# Mutating an antibody Fv against a bacterial AtuA-like ferredoxin-fold protein

The site on this bacterial AtuA-like ferredoxin-fold domain-containing protein posed a mixed chemical problem. A helical patch of leucine, proline and serine lay beside strands rich in polar and charged residues. A binder had to cover nonpolar surface while compensating nearby polar groups for the water it displaced.

The target sequence, possibly one domain of the full protein, was: MKIALSEIAYARSGDKGSQANIGLIAYNEKGYALLEKKLTLPLLLSYFSPLNPNQIIRYDLPNLLAFNIILKGVLKGGASECLSLDSQGKSLGQALLNLELELTEDERKEASSYKETK

The starting heavy-chain and light-chain variable domains were: VH: EVQLQQSGAELARPGASVKLSCKASGYDFTDYYIQWVKQRPGQGLEWIGAIFPKNGNTRYIQNFKGKATLTADKSSSTAYMQLSSLASEDSAVYYCAREDGTTKSHYIKYWGQGTSVTVSS VL: DIVMTQSPASLSMAIGEKVTIRCITSTDIDNGLNWYQQKPGEPPKLLISETSKLQPGVPSRFSSSGYGTDFVFTIENMLSEDVADYYCLQNDIRQLTFGGGTKLEIK

Predicted starting complex, target first:
């Protein structure tokens, strides 16, 4: 079944110079393991291709159950370009949370933050 | 092991079309871009474009828009490139290739053996 | 458009000599340059990724350095099996661009 990343993680986004970065934090260890395996650079490139990045980098932060995702070359012109994106009511973190993964019903249930596992 | 097996040599007349295939094995075909590269006899390497088989998203260099059409069949793990309106400058070896695909790197690592296309009257 | 300028276009070297090939990019690519070797009738083979990461099985006489727009590829102590065409490739995923190539021959 297709599920949005928002069901298994939350996100924060920001910028440094001409690059954007997204912190993606899994709700639990099972969600982190699914994201580590399934949220690949090719998938991220395909998803963010309308922004025409010149590079995408994923840093894994397993002790925080998180990833730092860098989109290079997307913030041309600095702060004014960022304000234009914000004025359209979306941040890159919210955009990433709409990415869909194919999970089994058991995988979805295990990765959800709704219940702590024993 | 990752393997990319390309279709056999093509001989075509000017104005015709050919469809080249690239069958992938040894990995999940839908998880990686397939790149296409042209090399004319005695000349360098020229990137044509790429396709992401999971969703069919494509990218093309401007010179090949309208010339090349990239498709993928997930059920057969096969990528295709159709070349249309063939002319003598389309005579070349065409490679399919795959990125290494690690979470930290984007570079071409795995290459098919190439398909020779000859356009003659 | 990204322009890759690779030099020289051809090079004749004696066995044991040092080979030097340069690539200059029109766009800053940090360390995102890769080097390929191609022998006649074969597909290209990746030798070095991300400027300095030697691929498994590639001899240590091969090396590369650079950052930003200027990159250098080196073969120390050329051997006859090093006769091939060499290409750089930048990794800007918007438009992959190869250098024009360098034909390496034995003098």
């Amino acid at each position: 079944m297709k599920i949005a990343l928002s069901e298994i993680a939350y996100a924060r986004s920001g910028d440094k110079g001409s690059q954007a970065n997204i912190g993606l934090i899994a709700y639990n260890e099972k969600g982190y393991a699914l994201l580590e395996k399934k949220l690949t650079l090719p998938l991220l490139l395909s998803y963010f291709s309308p922004l025409n990045p010149n590079q995408i980098i994923r840093y894994d932060l397993p002790n925080l159950l998180a990833f730092n995702i860098i989109l290079k070359g997307v913030l041309k012109g600095g702060a004014s370009e960022c304000l234009s994106l914000d004025s359209q009511g979306k941040s890159l973190g919210q955009a990433l949370l709409n990415l869909e993964l194919e999970l089994t019903e058991d995988e979805r249930k295990e990765a959800s933050s709704y219940k702590e596992t024993k | 092991e990752v393997q990319l097996q390309q279709s056999g040599a093509e001989l075509a007349r000017p104005g015709a079309s050919v469809k080249l295939s690239c069958k992938a094995s040894g990995y999940d075909f839908t998880d990686y871009y397939i790149q296409w590269v042209k090399q004319r006899p005695g000349q360098g390497l020229e990137w044509i474009g790429a396709i992401f088989p999971k969703n069919g998203n494509t990218r093309y260099i401007q010179n090949f828009k309208g010339k090349a059409t990239l498709t993928a069949d997930k059920s057969s793990s096969t990528a295709y490139m159709q070349l249309s309106s063939l002319a003598s400058e389309d005579s070349a070896v065409y490679y399919c290739a795959r990125e290494d695909g690690t979470t930290k790197s984007h570079y071409i690592k795995y290459w098919g053996q190439g398909t020779s296309v000859t356009v003659s009257s | 458009d990204i322009v890759m300028t690779q030099s020289p276009a051809s090079l004749s070297m004696a066995i044991g000599e040092k080979v030097t090939i340069r690539c200059i990019t029109s766009t800053d690519i940090d360390n995102g340059l890769n080097w390929y070797q191609q022998k006649p009738g074969e597909p290209p083979k990746l030798l070095i990724s991300e400027t300095s990461k030697l691929q498994p099985g590639v001899p240590s006489r091969f090396s590369s350095s650079g950052y930003g727009t200027d990159f250098v590829f080196t073969i120390e102590n050329m051997l006859s099996e090093d006769v091939a065409d060499y290409y750089c490739l930048q990794n800007d995923i918007r438009q992959l661009t190869f250098g024009g190539g360098t034909k390496l021959e034995i003098k």

All structures and effects on binding described here were computed, not measured, and are at best plausible estimates. Residues were numbered sequentially along each chain, without an antibody numbering scheme. In each round, a script chose mutations and applied them to the best design so far.

## Round 1: light-chain N91Y

Light-chain N91, in CDR-L3, hydrogen-bonded to target Q55 through its backbone and side chain. With tyrosine in its place, predicted binding went down, and the starting design was retained. The variant could not be placed reliably on the target, so its contacts were unknown. A large ring may have fitted poorly where the small amide had sat.

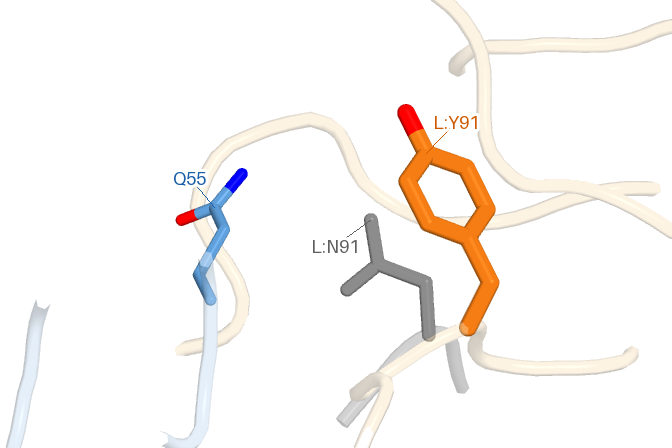
Light-chain N91Y is shown beside target Q55, with the old side chain in gray, the new one in orange and the target in blue. Here and below, any dashes link polar atoms that lie close in one sampled model; the text counts only contacts that most of the models share.

## Round 2: heavy-chain K54Y and T103N, light-chain I93V

Heavy-chain K54, in CDR-H2, rested against target L43, and heavy-chain T103, in CDR-H3, against target R58. Light-chain I93, in CDR-L3, touched target L45, N54 and Q55 and shared a backbone hydrogen bond with N54. For this binder, the three mutations together were predicted to help binding, and all were carried forward.

Heavy-chain Y54 still met target L43, heavy-chain N103 added a backbone-to-backbone hydrogen bond with target R58, and light-chain V93 preserved the isoleucine's contacts. An aromatic ring plausibly suited leucine better than a charged lysine did, and the backbone pairing may have anchored CDR-H3 to the strand. No mutation could be credited individually.

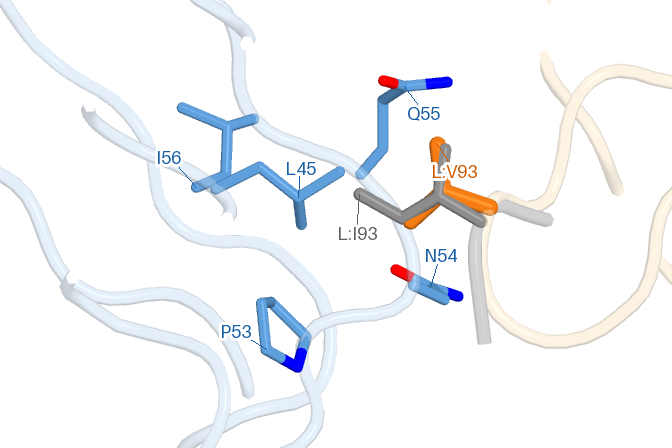
Light-chain I93V is shown with target L45, P53, N54, Q55 and I56.

## Round 3: heavy-chain H106L

Heavy-chain H106, in CDR-H3, lay against target L41 and hydrogen-bonded to target Q55. Leucine was modelled here and appeared to enhance binding, so it was kept. It gave up the hydrogen bond but contacted target P42 as well as L41. Covering this nonpolar part of the helix was probably worth more than the polar contact.

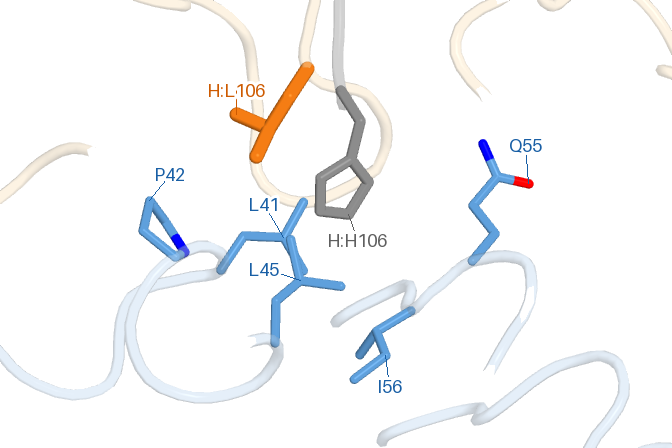
Heavy-chain H106L is shown with target L41, P42, L45, Q55 and I56.

## Round 4: heavy-chain L106I, light-chain N91G and D92G

Heavy-chain L106 covered target L41 and P42. In CDR-L3, light-chain N91 only grazed target Q55 at this stage, while light-chain D92 leaned on target N54. For the triple variant, the interface was predicted to bind far worse, and it was discarded.

Heavy-chain I106 contacted target L45 instead, and the glycines made little or no contact. Although heavy-chain N103 gained a hydrogen bond to the target R58 backbone, heavy-chain K104 left target Y59. Light-chain V93 lost its backbone bond to target N54, and light-chain R94 lost its packing there. The flexible glycines may have loosened CDR-L3, and isoleucine's branching may have suited the helix less well, but these effects were not separated.

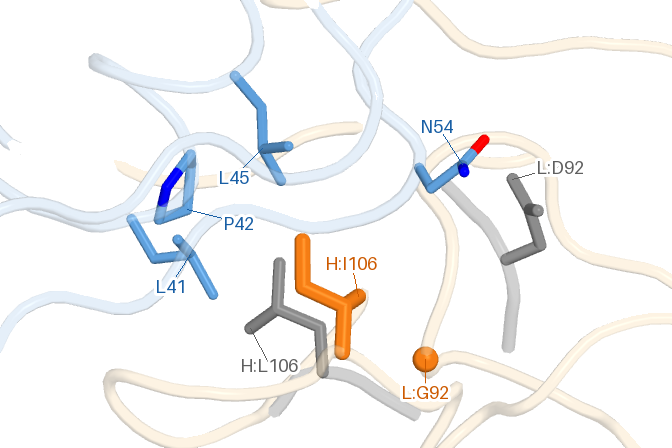
Heavy-chain L106I and light-chain D92G are shown with target L41, P42, L45 and N54.

## Round 5: heavy-chain Y33F

Heavy-chain Y33, in CDR-H1, sat against target P42 and S46 and hydrogen-bonded to the S46 backbone. Removing its hydroxyl amounted to a predicted loss for binding, so tyrosine stayed. Phenylalanine touched target P42 and L45 without the hydrogen bond, while heavy-chain N103 gained packing against target D60. The position seemed to favor a ring that could also donate a hydrogen bond to the helix.

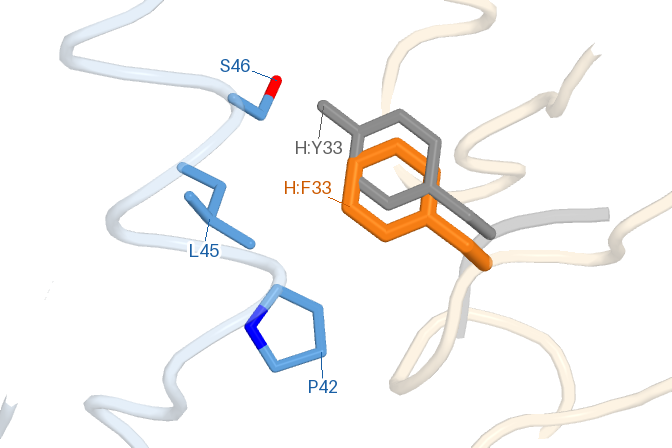
Heavy-chain Y33F is shown with target P42, L45 and S46.

## Round 6: heavy-chain Y32I

Heavy-chain Y32, also in CDR-H1, made only glancing contact with target P42. The binder bearing isoleucine here was predicted to underperform the best design so far and was dropped. Isoleucine packed more fully against target P42, but heavy-chain K104 lost contact with target I57 and Y59. The tyrosine may have supported CDR-H3, so that a local gain came at a cost elsewhere.

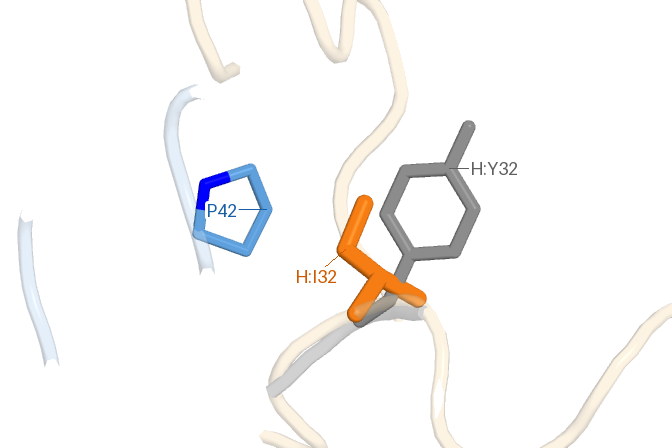
Heavy-chain Y32I is shown beside target P42.

## Round 7: heavy-chain N57V

Heavy-chain N57, in CDR-H2, hydrogen-bonded to the backbone and side chain of target S46. With valine, computed binding went up, and the mutation was carried forward. Valine simply rested against target S46. The asparagine's hydrogen bonds may have barely repaid the cost of stripping water from its amide, a cost that a compact nonpolar side chain avoided.

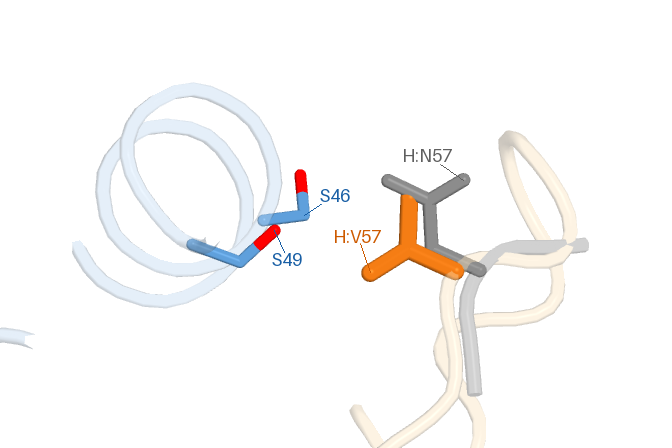
Heavy-chain N57V is shown with target S46 and S49.

## Round 8: heavy-chain G101S

Heavy-chain G101, in CDR-H3, had no persistent contact with the target. In this binder, serine was predicted to hinder binding, and glycine was retained. The serine brushed target P42, and heavy-chain R59 gained a hydrogen bond to target N52. These contacts did not explain the decline, though the loop may have needed a backbone shape more accessible to glycine.

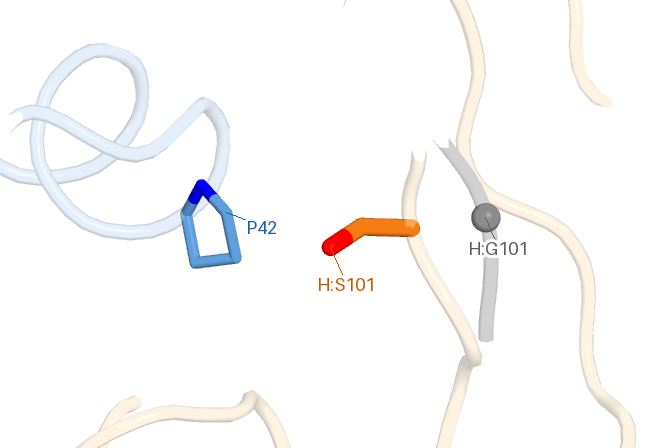
Heavy-chain G101S is shown beside target P42.

## Round 9: light-chain D30E

Light-chain D30, in CDR-L1, formed a salt bridge with target K72. When modelled, the longer glutamate appeared to leave binding essentially unaffected, and it was not adopted. The salt bridge persisted, although light-chain N91 lost a hydrogen bond to target Q55. The flexible lysine could presumably reach an acid of either length.

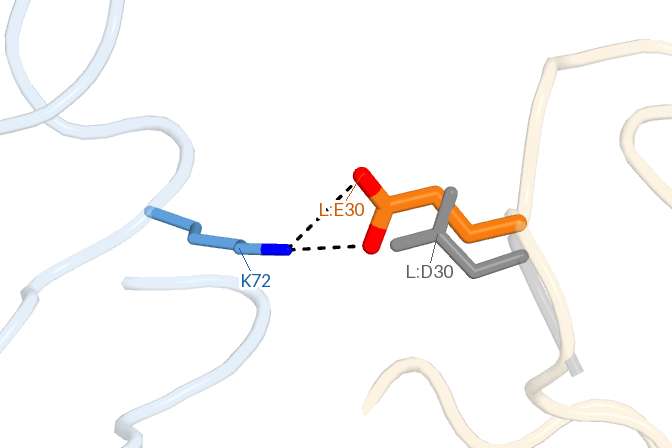
Light-chain D30E is shown beside target K72.

## Round 10: heavy-chain Y33W and S105G, light-chain L33F

Heavy-chain Y33 contacted target P42 and S46 and bonded to the S46 backbone. Heavy-chain S105, in CDR-H3, skimmed target L41, and light-chain L33, in CDR-L1, had no consistent target partner. The combined variant was predicted to bind about as well as the best design so far, which remained unchanged.

Tryptophan covered target P42, L45 and S46 and hydrogen-bonded to the P42 backbone, while the other mutated positions remained peripheral. Heavy-chain R59 gained a bond to target N52, and light-chain R94 replaced light-chain V93 against target L45. Light-chain N91 lost a bond to target Q55, and light-chain D92 left target N54. Tryptophan may have reproduced tyrosine's combination of ring and donor, but offsetting effects could not be excluded.

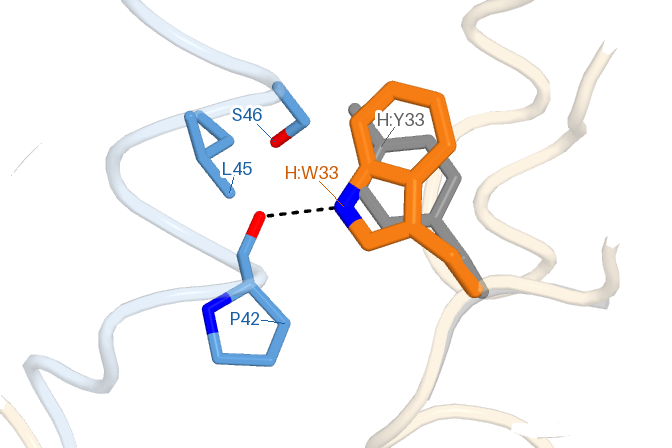
Heavy-chain Y33W is shown with target P42, L45 and S46.

## Round 11: heavy-chain F52Y, E99L and K104T

Heavy-chain F52, in CDR-H2, lay across target P42, L43 and S46. In CDR-H3, heavy-chain E99 made no lasting target contact, and heavy-chain K104 touched target I57 and Y59. Together, the mutations represented a large predicted loss for binding and were rejected.

The contacts offered no clear explanation. Packing at the mutated positions persisted, heavy-chain Y52 added a hydrogen bond to the target L43 backbone, and heavy-chain Y33 reached target L45. Burial of the new hydroxyl or disturbance within CDR-H3 could have contributed.

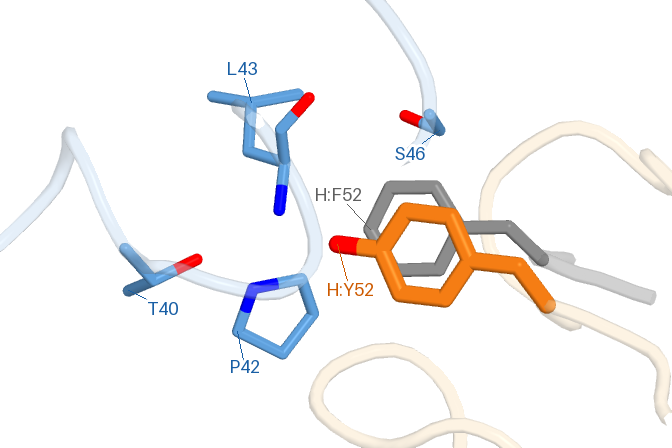
Heavy-chain F52Y is shown with target T40, P42, L43 and S46.

## Round 12: heavy-chain F52W

Heavy-chain F52, the ring over target P42, L43 and S46, was next mutated alone. The binder bearing tryptophan was predicted to fall far short of the best design so far, and phenylalanine stayed.

Tryptophan touched the same residues, but its neighbors' contacts changed. Heavy-chain Y33 and N55 lost their hydrogen bonds to target S46, and heavy-chain Y54 left target L43, although Y33 gained contact with target L45. The larger ring probably crowded the surrounding side chains out of position.

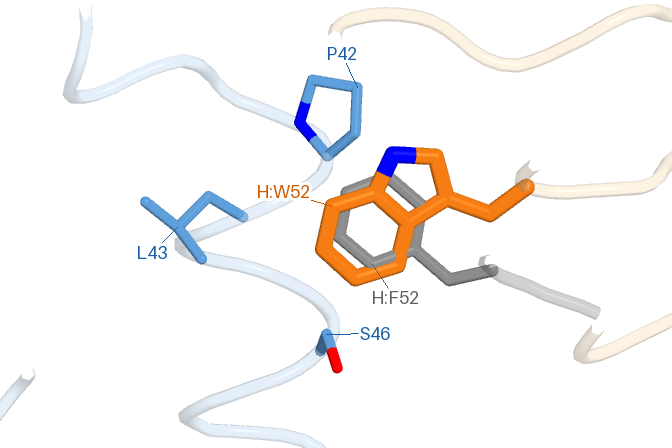
Heavy-chain F52W is shown with target P42, L43 and S46.

## Round 13: light-chain D92E

Light-chain D92 rested against target N54. With glutamate, predicted binding stayed roughly level, and aspartate was retained. Glutamate formed a salt bridge with target K72 and hydrogen bonds with target Q55. Heavy-chain R59 also bonded to target N52, and light-chain R94 reached target L45.

However, light-chain N91 lost a bond to target Q55, and light-chain V93 lost its contact with target L45 and its backbone pairing with target N54. The new interactions apparently replaced existing ones without a net benefit.

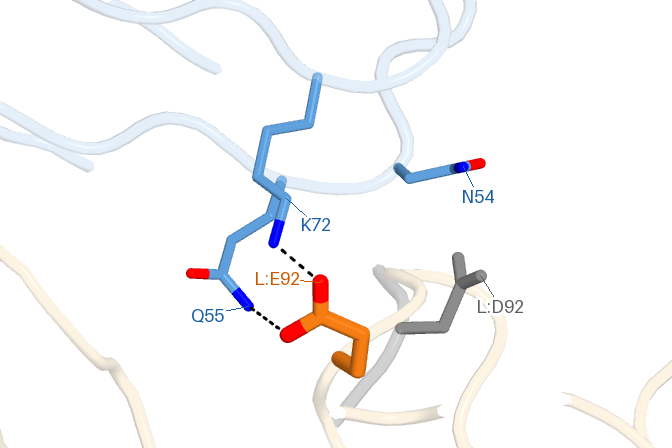
Light-chain D92E is shown with target N54, Q55 and K72.

## Round 14: light-chain N91H

Light-chain N91 held target Q55 through backbone and side-chain hydrogen bonds. For this binder, histidine was predicted to hinder binding, and it was not kept. It made no stable target contact, and light-chain V93 lost its backbone bond with target N54. As with tyrosine, a ring may have prevented CDR-L3 from settling against the strand.

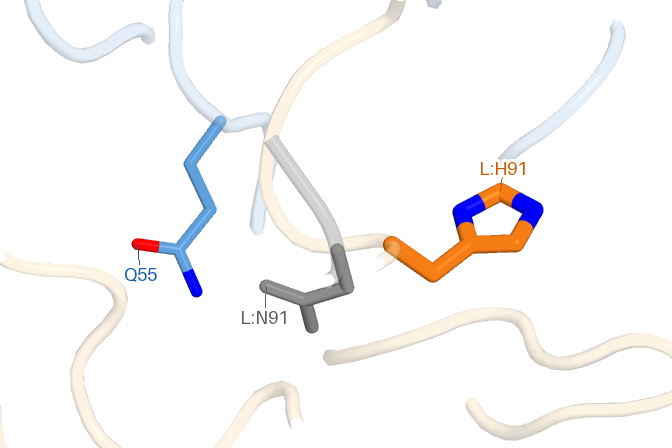
Light-chain N91H is shown beside target Q55.

## The final design and what the target favored

The best design overall carried heavy-chain K54Y, N57V, T103N and H106L with light-chain I93V. It was predicted to bind far better than the starting design, and its interface was modelled with confidence.

Its sequences were: VH: EVQLQQSGAELARPGASVKLSCKASGYDFTDYYIQWVKQRPGQGLEWIGAIFPYNGVTRYIQNFKGKATLTADKSSSTAYMQLSSLASEDSAVYYCAREDGTNKSLYIKYWGQGTSVTVSS VL: DIVMTQSPASLSMAIGEKVTIRCITSTDIDNGLNWYQQKPGEPPKLLISETSKLQPGVPSRFSSSGYGTDFVFTIENMLSEDVADYYCLQNDVRQLTFGGGTKLEIK

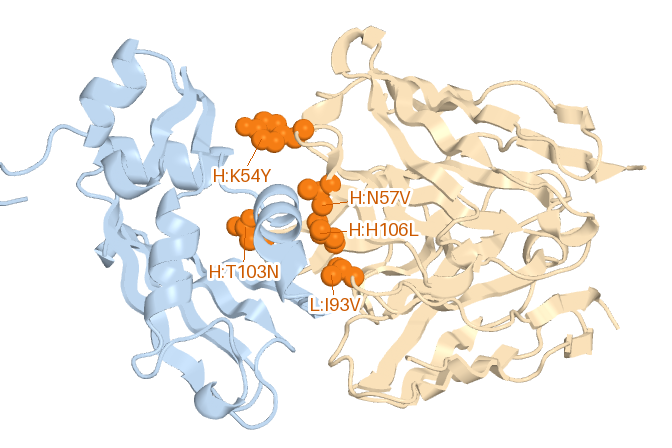
The final complex is shown with the target in pale blue, the binder in pale orange and the side chains that differ from the start as orange spheres.

Over the target helix from L41 to S46, the predictions favored closely fitted, largely nonpolar heavy-chain residues: phenylalanine at 52, valine at 57, leucine at 106 and a ring with a hydrogen-bond donor at 33. Heavy-chain N55 supplied a further polar partner for target S46.

Along the strands, they favored a small amide at light-chain 91 for target Q55 and accepted either acid at light-chain 30 and 92. Heavy-chain K104 and light-chain R94 added packing. Light-chain V93 and heavy-chain N103 paired with the backbones of target N54 and R58, respectively, though their benefit was seen only jointly with heavy-chain Y54, which covered target L43.

The predictions disfavored tryptophan at heavy-chain 52, tyrosine or histidine at light-chain 91, and loss of the donor at heavy-chain 33. They also argued for keeping heavy-chain Y32 and G101 despite their scant contact with the target. Added contacts alone did not reliably improve predicted binding, particularly when neighboring residues lost theirs.